# Substitutions in a minibinder against a tail fiber assembly protein

The target was a tail fiber assembly protein from Enterobacterales.

Target sequence: MQQNIKNFSRGEPVTVEQIELAKHNVLFLFSEDGQDWYESQKLFSADSIKFTYDNDRVIRSISKDVSMLWPENLSVAEVPDTTANRRADIRGEWIFDGNKITPRIYTVEELKKQTEAKKQTLLADAETVIAPLERAVRLEMATEEEIRRLDAWERYSVLLNRTDESTREWPPRPE

Starting binder: GREEFYRQANQIIDKVSEQFREAGMSESVLEKARELGREHAKEMIKGLSDEELDKISELLLKKLPNQLVNLFQLVAKSQ

Co-folded model of the target and the binder:
Amino acid sequence: MQQNIKNFSRGEPVTVEQIELAKHNVLFLFSEDGQDWYESQKLFSADSIKFTYDNDRVIRSISKDVSMLWPENLSVAEVPDTTANRRADIRGEWIFDGNKITPRIYTVEELKKQTEAKKQTLLADAETVIAPLERAVRLEMATEEEIRRLDAWERYSVLLNRTDESTREWPPRPE
Amino acid sequence: GREEFYRQANQIIDKVSEQFREAGMSESVLEKARELGREHAKEMIKGLSDEELDKISELLLKKLPNQLVNLFQLVAKSQ
């Protein structure tokens, strides 16, 4: 049976053994249906891919060894170890829909934030190139090559500013 | 005794550290996490007599790997 155990969180020890361990700096997690994380690990198949996912169903950690997961404020599930499932990583690009792992589909607002963040990074990179070239031109110390390079990078910067989530393509970086 | 507990704890710390290294964690983060892992193991047995330690050490060592996974992940997030 493919395990999917939901919403582990820090909890108070209950059994005598748990209480004794807790005195010695051992932390406990319990799922929303009351399962102890240490005991729950035994339920998972040895051959499967195990992973944690958050409330947005985004995969946050992955391992074939379930003991390498610490699902605090997360859920834990498993899927068969197939080529398709091995594509998943922990970069926030993969979700679990309750049955299988699929690529994450971002909302319009999330896409806008991603685009704006990348735009700001690329604009900052461009400014590090443009500033010294612009100074060289202003001081009449620029070579012909530096003048052409400045023009290319300024055009790139203009195109970057025009980029949004709808255009989907970033202008190519100049040399 | 205490030395045997620490010897086994260090073996577990090294094993967990190697698994995180294979998953791509940098050596600087690993070194910090191992140091904190050793401190965690020390706190687990703080104040125990040798007799008390003998009674509980096996149980503590069984739980240590999962505690270390939590700790290594916390250190990685702080970097």

All structures were modeled, and every effect on binding is a prediction drawn from them, not a measurement.

## Trial 1

The binder with leucine in place of Asn66 and methionine in place of Asn70 was a far weaker predicted hit than the starting design. Both helix 3 side chains packed against target Trp70, but hydrogen bonds to target Gln41, Trp70 and, farther away, Asn25 disappeared. Nonpolar contact apparently could not make up for them.

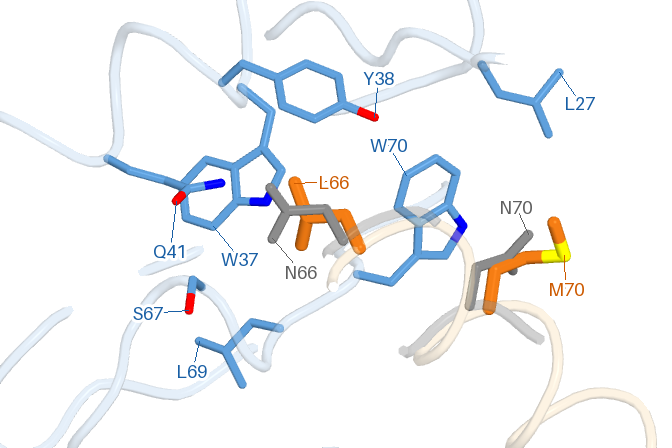
Leucine in place of Asn66 and methionine in place of Asn70 (old side chains gray, new orange), with target Tyr38, Gln41 and Trp70 (blue). The close-ups each come from a single predicted structure, whose polar contacts are dashed; the text counts only contacts that most of the models share.

## Trial 2

With serine in place of Glu43 and leucine in place of Gln67, predicted binding rose, and both were carried forward. On helix 2, Ser43 hydrogen-bonded to target Asn25, which glutamate had only grazed. On helix 3, Leu67 gave up hydrogen bonds but stayed against target Val26 and Leu27, nonpolar partners that plausibly suited it. Neither substitution was tested alone.

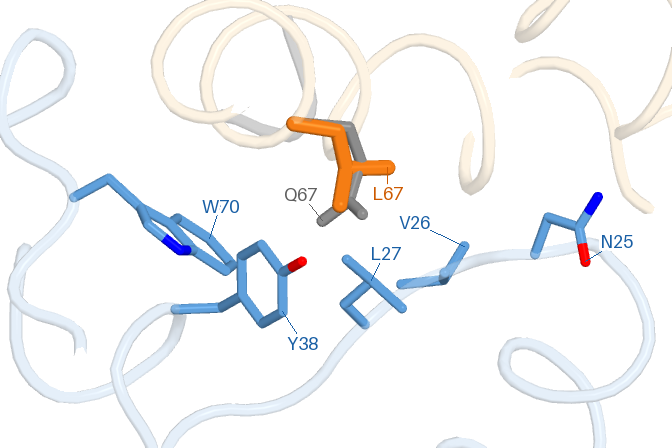
Leucine in place of Gln67, with target Val26, Leu27 and Tyr38.

## Trial 3

The mutant with arginine in place of both Lys15 and Lys63, histidine in place of Gln19 and tyrosine in place of His40 was predicted to be affinity-enhancing and became the running best. Arg15 on helix 1 formed a new salt bridge to target Asp65, as did Arg63 on helix 3 to target Glu17 and Glu39. The other two substitutions kept their predecessors' contacts. Arginine's longer reach toward acidic groups may have contributed.

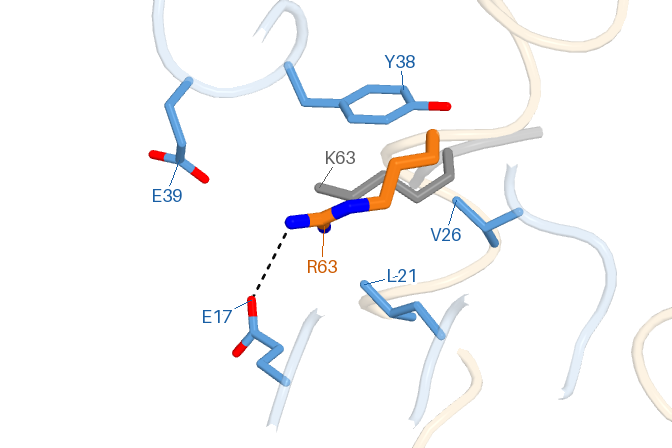
Arginine in place of Lys63, with target Glu17, Tyr38 and Glu39.

## Trial 4

The variant with serine in place of Leu59 and glycine in place of Leu67 was modeled as about equally effective and was not kept. Helix 3 lost packing against target Glu17, Val26, Leu27 and Trp70, and binder Arg63 lost its salt bridges. The contacts did not explain why these losses were tolerated.

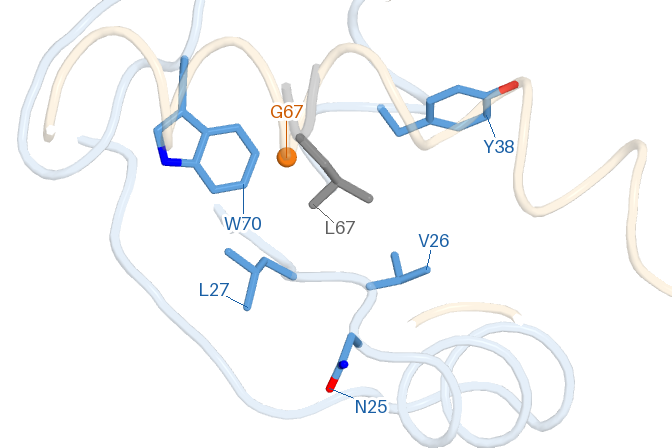
Glycine in place of Leu67, with target Val26, Leu27 and Trp70.

## Trial 5

The predicted affinity conferred by histidine in place of Tyr40 and arginine in place of Leu60 trailed far behind that of the running best. The binder could not be placed reliably, so its new contacts were unknown. Earlier designs had accommodated His40, which cast suspicion on the charge introduced where Leu60 of helix 3 had rested against target His24.

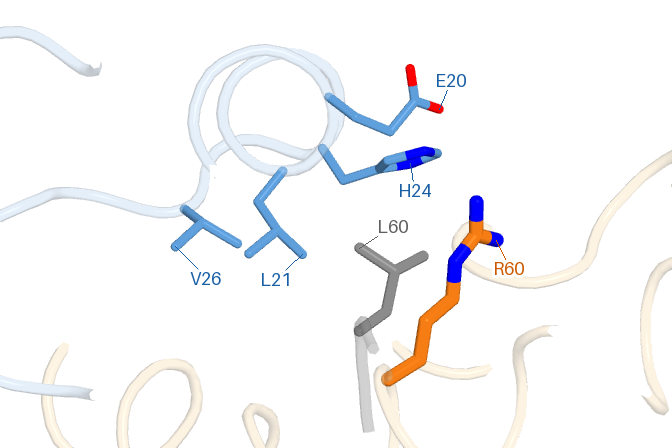
Arginine in place of Leu60, with target Leu21, His24 and Val26.

## Trial 6

The binder with tyrosine in place of both Ser43 and Met44 was a weaker predicted hit than the running best. The rings lay against target His24, Asn25 and Val26, but both positions lost their hydrogen bonds. The added bulk may have disturbed the fit of helix 2.

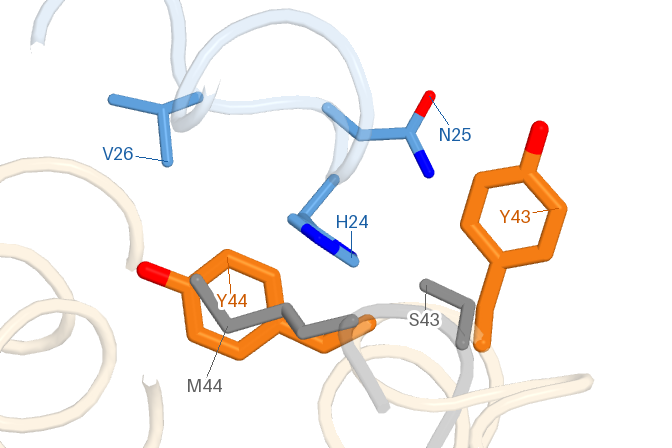
Tyrosine in place of Ser43 and Met44, with target His24, Asn25 and Val26.

## Trial 7

With glutamine in place of Ala23 and serine in place of Asn66, computed binding rose, giving a new running best. Gln23 reached from helix 1 to hydrogen-bond with the backbone of target Ile62, whereas alanine had made no lasting contact. Ser66 kept hydrogen bonds to target Gln41 and Ser67 and added others, including to target Trp37 and the Leu69 backbone. The smaller side chain perhaps allowed a closer approach, although either substitution could have produced the gain.

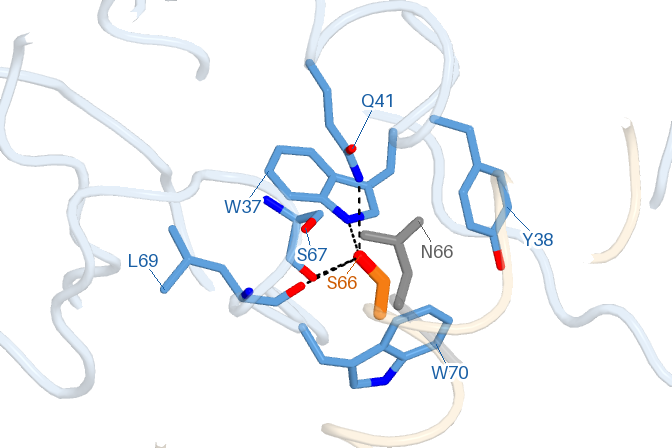
Serine in place of Asn66, with target Trp37, Gln41, Ser67 and Leu69.

## Trial 8

The mutant with isoleucine in place of Val16, arginine in place of Leu48, glutamate in place of Leu60 and tyrosine in place of Asn70 was predicted to be strongly affinity-reducing. Ile16 still touched target Met68, while Arg48 and Tyr70 hydrogen-bonded to target His24 and Arg10, respectively. However, position 60 lost its packing against target His24 and position 70 its hydrogen bond to target Trp70. A charge at position 60 was again a possible cause.

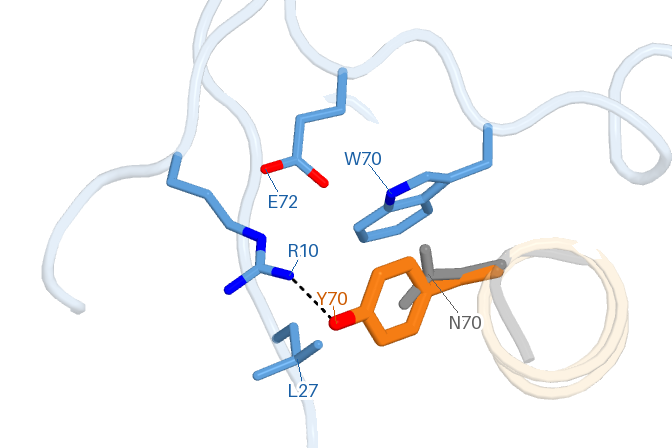
Tyrosine in place of Asn70, with target Arg10, Leu27 and Trp70.

## Trial 9

The variant with phenylalanine in place of Leu67 and methionine in place of Gln73 was modeled as a far weaker binder than the running best. Met73 on helix 3 settled against target Trp70, but Phe67 retained only target Leu27 among leucine's partners. Since glycine had been tolerated there, crowding by the ring seemed likelier than lost packing, though Met73 could also have been responsible.

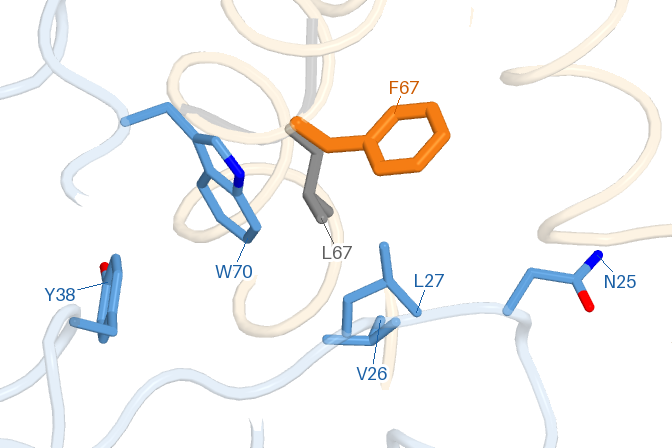
Phenylalanine in place of Leu67, with target Val26, Leu27 and Trp70.

## Trial 10

The expected affinity with serine in place of Met44, methionine in place of Arg63, threonine in place of Pro65 and glutamate in place of Asn70 fell far short of the running best's. Ser44 preserved the backbone hydrogen bond to target His24, and Thr65 added contact with target Met68, but Met63 could form no salt bridges. Glu70 traded the hydrogen bond to target Trp70 for a salt bridge to target Arg10 and sat near target Glu72, which may have repelled it.

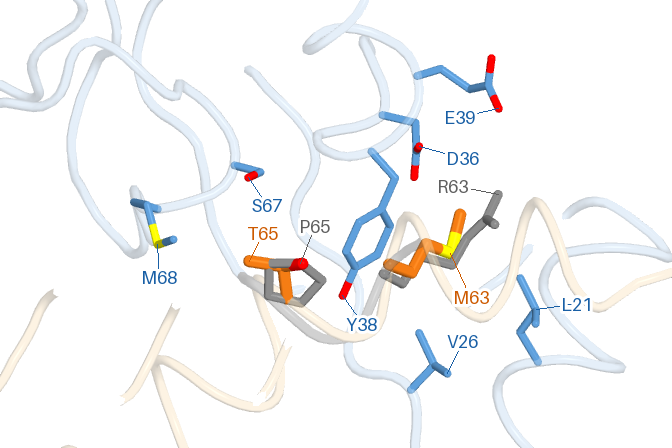
Methionine in place of Arg63 and threonine in place of Pro65, with target Tyr38, Glu39, Ser67 and Met68.

## Trial 11

The binder with serine in place of Met44 and tryptophan in place of Arg63 was a weaker predicted hit than the running best. Ser44 again kept its backbone bond. Trp63 covered target Leu21, Val26, Phe28 and Tyr38 but offered no charge to the nearby glutamates, suggesting that broader packing did not compensate for losing arginine.

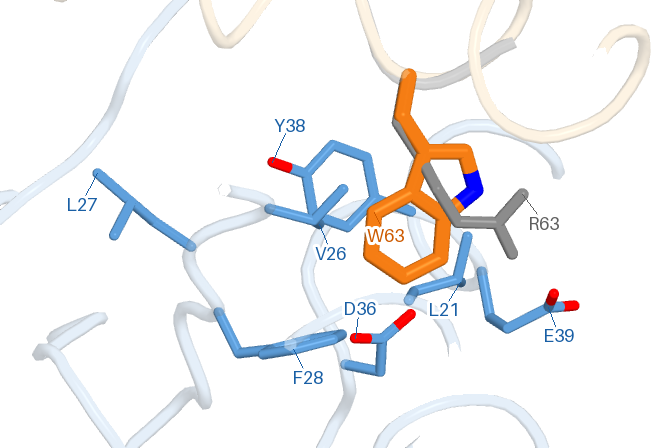
Tryptophan in place of Arg63, with target Leu21, Phe28 and Tyr38.

## Trial 12

With serine in place of Val16, aspartate in place of Gln23, asparagine in place of Arg63 and valine in place of Asn70, predicted binding fell sharply. Ser16 scarcely reached target Met68, the position 63 salt bridges vanished, and hydrogen bonds to target Ile62 and Trp70 were lost. No single loss could be blamed.

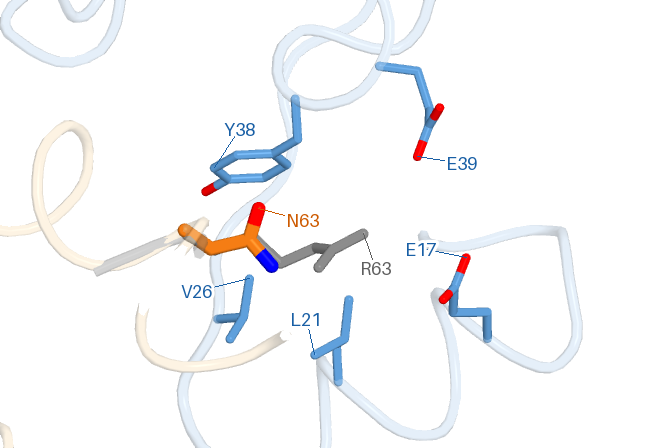
Asparagine in place of Arg63, with target Glu17, Tyr38 and Glu39.

## Trial 13

The mutant with histidine in place of Ser43, tyrosine in place of Leu60, valine in place of Arg63 and methionine in place of Ser66 was computed to be strongly affinity-reducing. Tyr60 gained a hydrogen bond to target His24, but helix 2 lost its bonds to target His24 and Asn25, perhaps displaced by the larger rings. Binder positions 63 and 66 were left with packing alone.

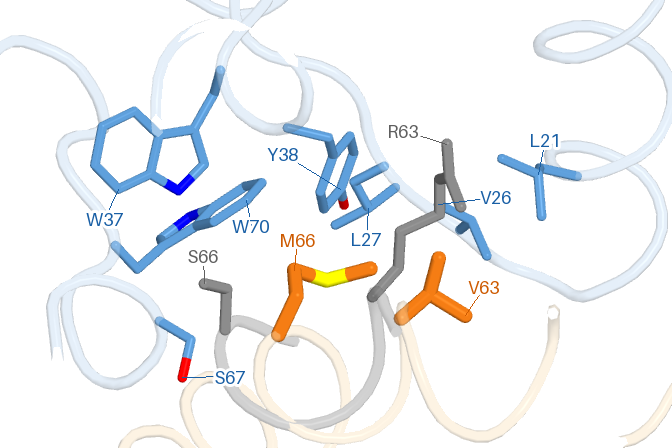
Methionine in place of Ser66 and valine in place of Arg63, with target Leu21, Val26, Tyr38 and Trp70.

## Trial 14

The variant with isoleucine in place of Leu59 and methionine in place of Ser66 was predicted to bind about as well as the running best and was not kept. Ile59 shifted from target Glu17 to Leu21 and Tyr38, and Met66 lay against target Tyr38 and Trp70, possibly offsetting the loss of most of serine's hydrogen bonds. Binder Arg63 exchanged its glutamate partners for target Asp36.

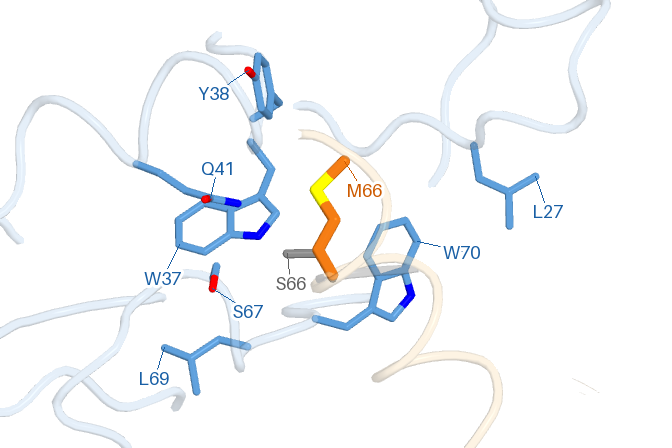
Methionine in place of Ser66, with target Tyr38, Ser67 and Trp70.

## Trial 15

The modeled affinity conferred by tyrosine in place of Arg15 and methionine in place of Leu48 roughly equaled that of the running best, which was retained. Arg15 had by then only been packing against target Met68; tyrosine did likewise and hydrogen-bonded to target Asp65. In the binder's loop, Met48 preserved leucine's contact with target His24.

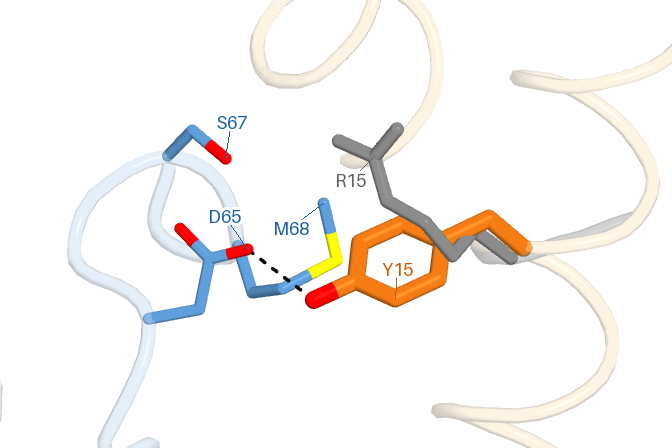
Tyrosine in place of Arg15, with target Asp65 and Met68.

## Trial 16

The binder with alanine in place of Val29 and histidine in place of Asn70 was a predicted hit comparable to the running best and was not adopted. Position 29 on helix 2 had no persistent target contact either way. His70 added a hydrogen bond to target Arg10 and, unlike the other replacements there, kept the one to target Trp70, which may explain its tolerance.

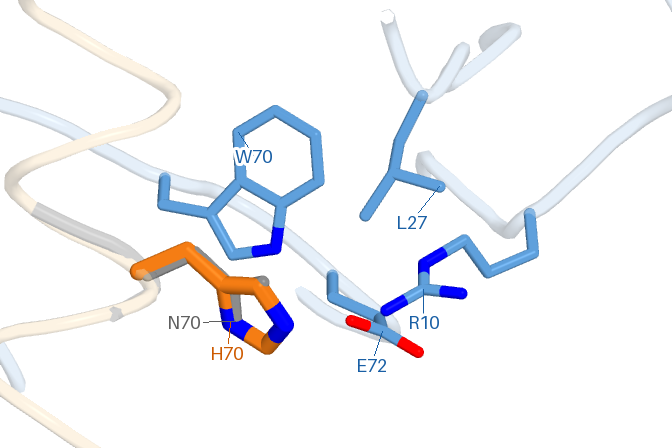
Histidine in place of Asn70, with target Arg10 and Trp70.

## What the predictions favor

The best design came from trial 7, included the substitutions of trials 2 and 3, and was predicted to bind far better than the start, with a confidently modeled interface.

Final binder: GREEFYRQANQIIDRVSEHFREQGMSESVLEKARELGREYAKSMIKGLSDEELDKISELLLKRLPSLLVNLFQLVAKSQ

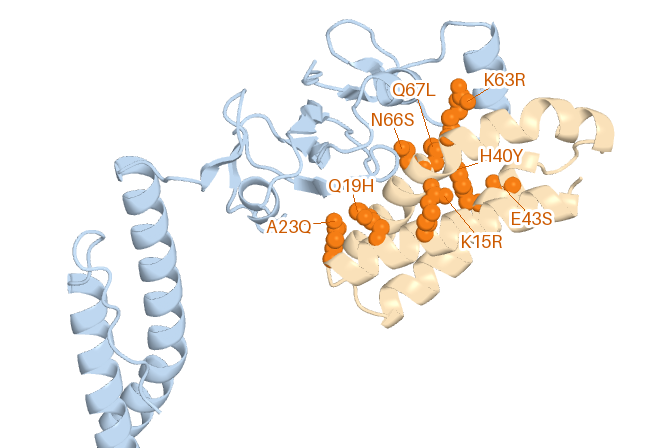
The final complex, with the target pale blue, the binder pale orange and side chains differing from the start as orange spheres.

Because substitutions came in groups, preferences at single positions are inferences. On helix 3, which carried most of the interface, the predictions favor leucine at 60 against target His24, arginine at 63 near the target's acidic residues, and asparagine or histidine at 70 to hydrogen-bond with target Trp70. Hydrogen-bonding serine suited position 66 and aliphatic leucine suited 67, although methionine and glycine, respectively, were each tolerated in one pairing. Elsewhere, they favor helix 1 packing around target Met68, Gln23 reaching the target backbone, and binder Tyr40 and Ser43 hydrogen-bonding to target Asn25.

They disfavor combinations that put a charge at binder position 60, place rings at 43, 44 or 67, remove Arg63, or break the hydrogen bond to target Trp70.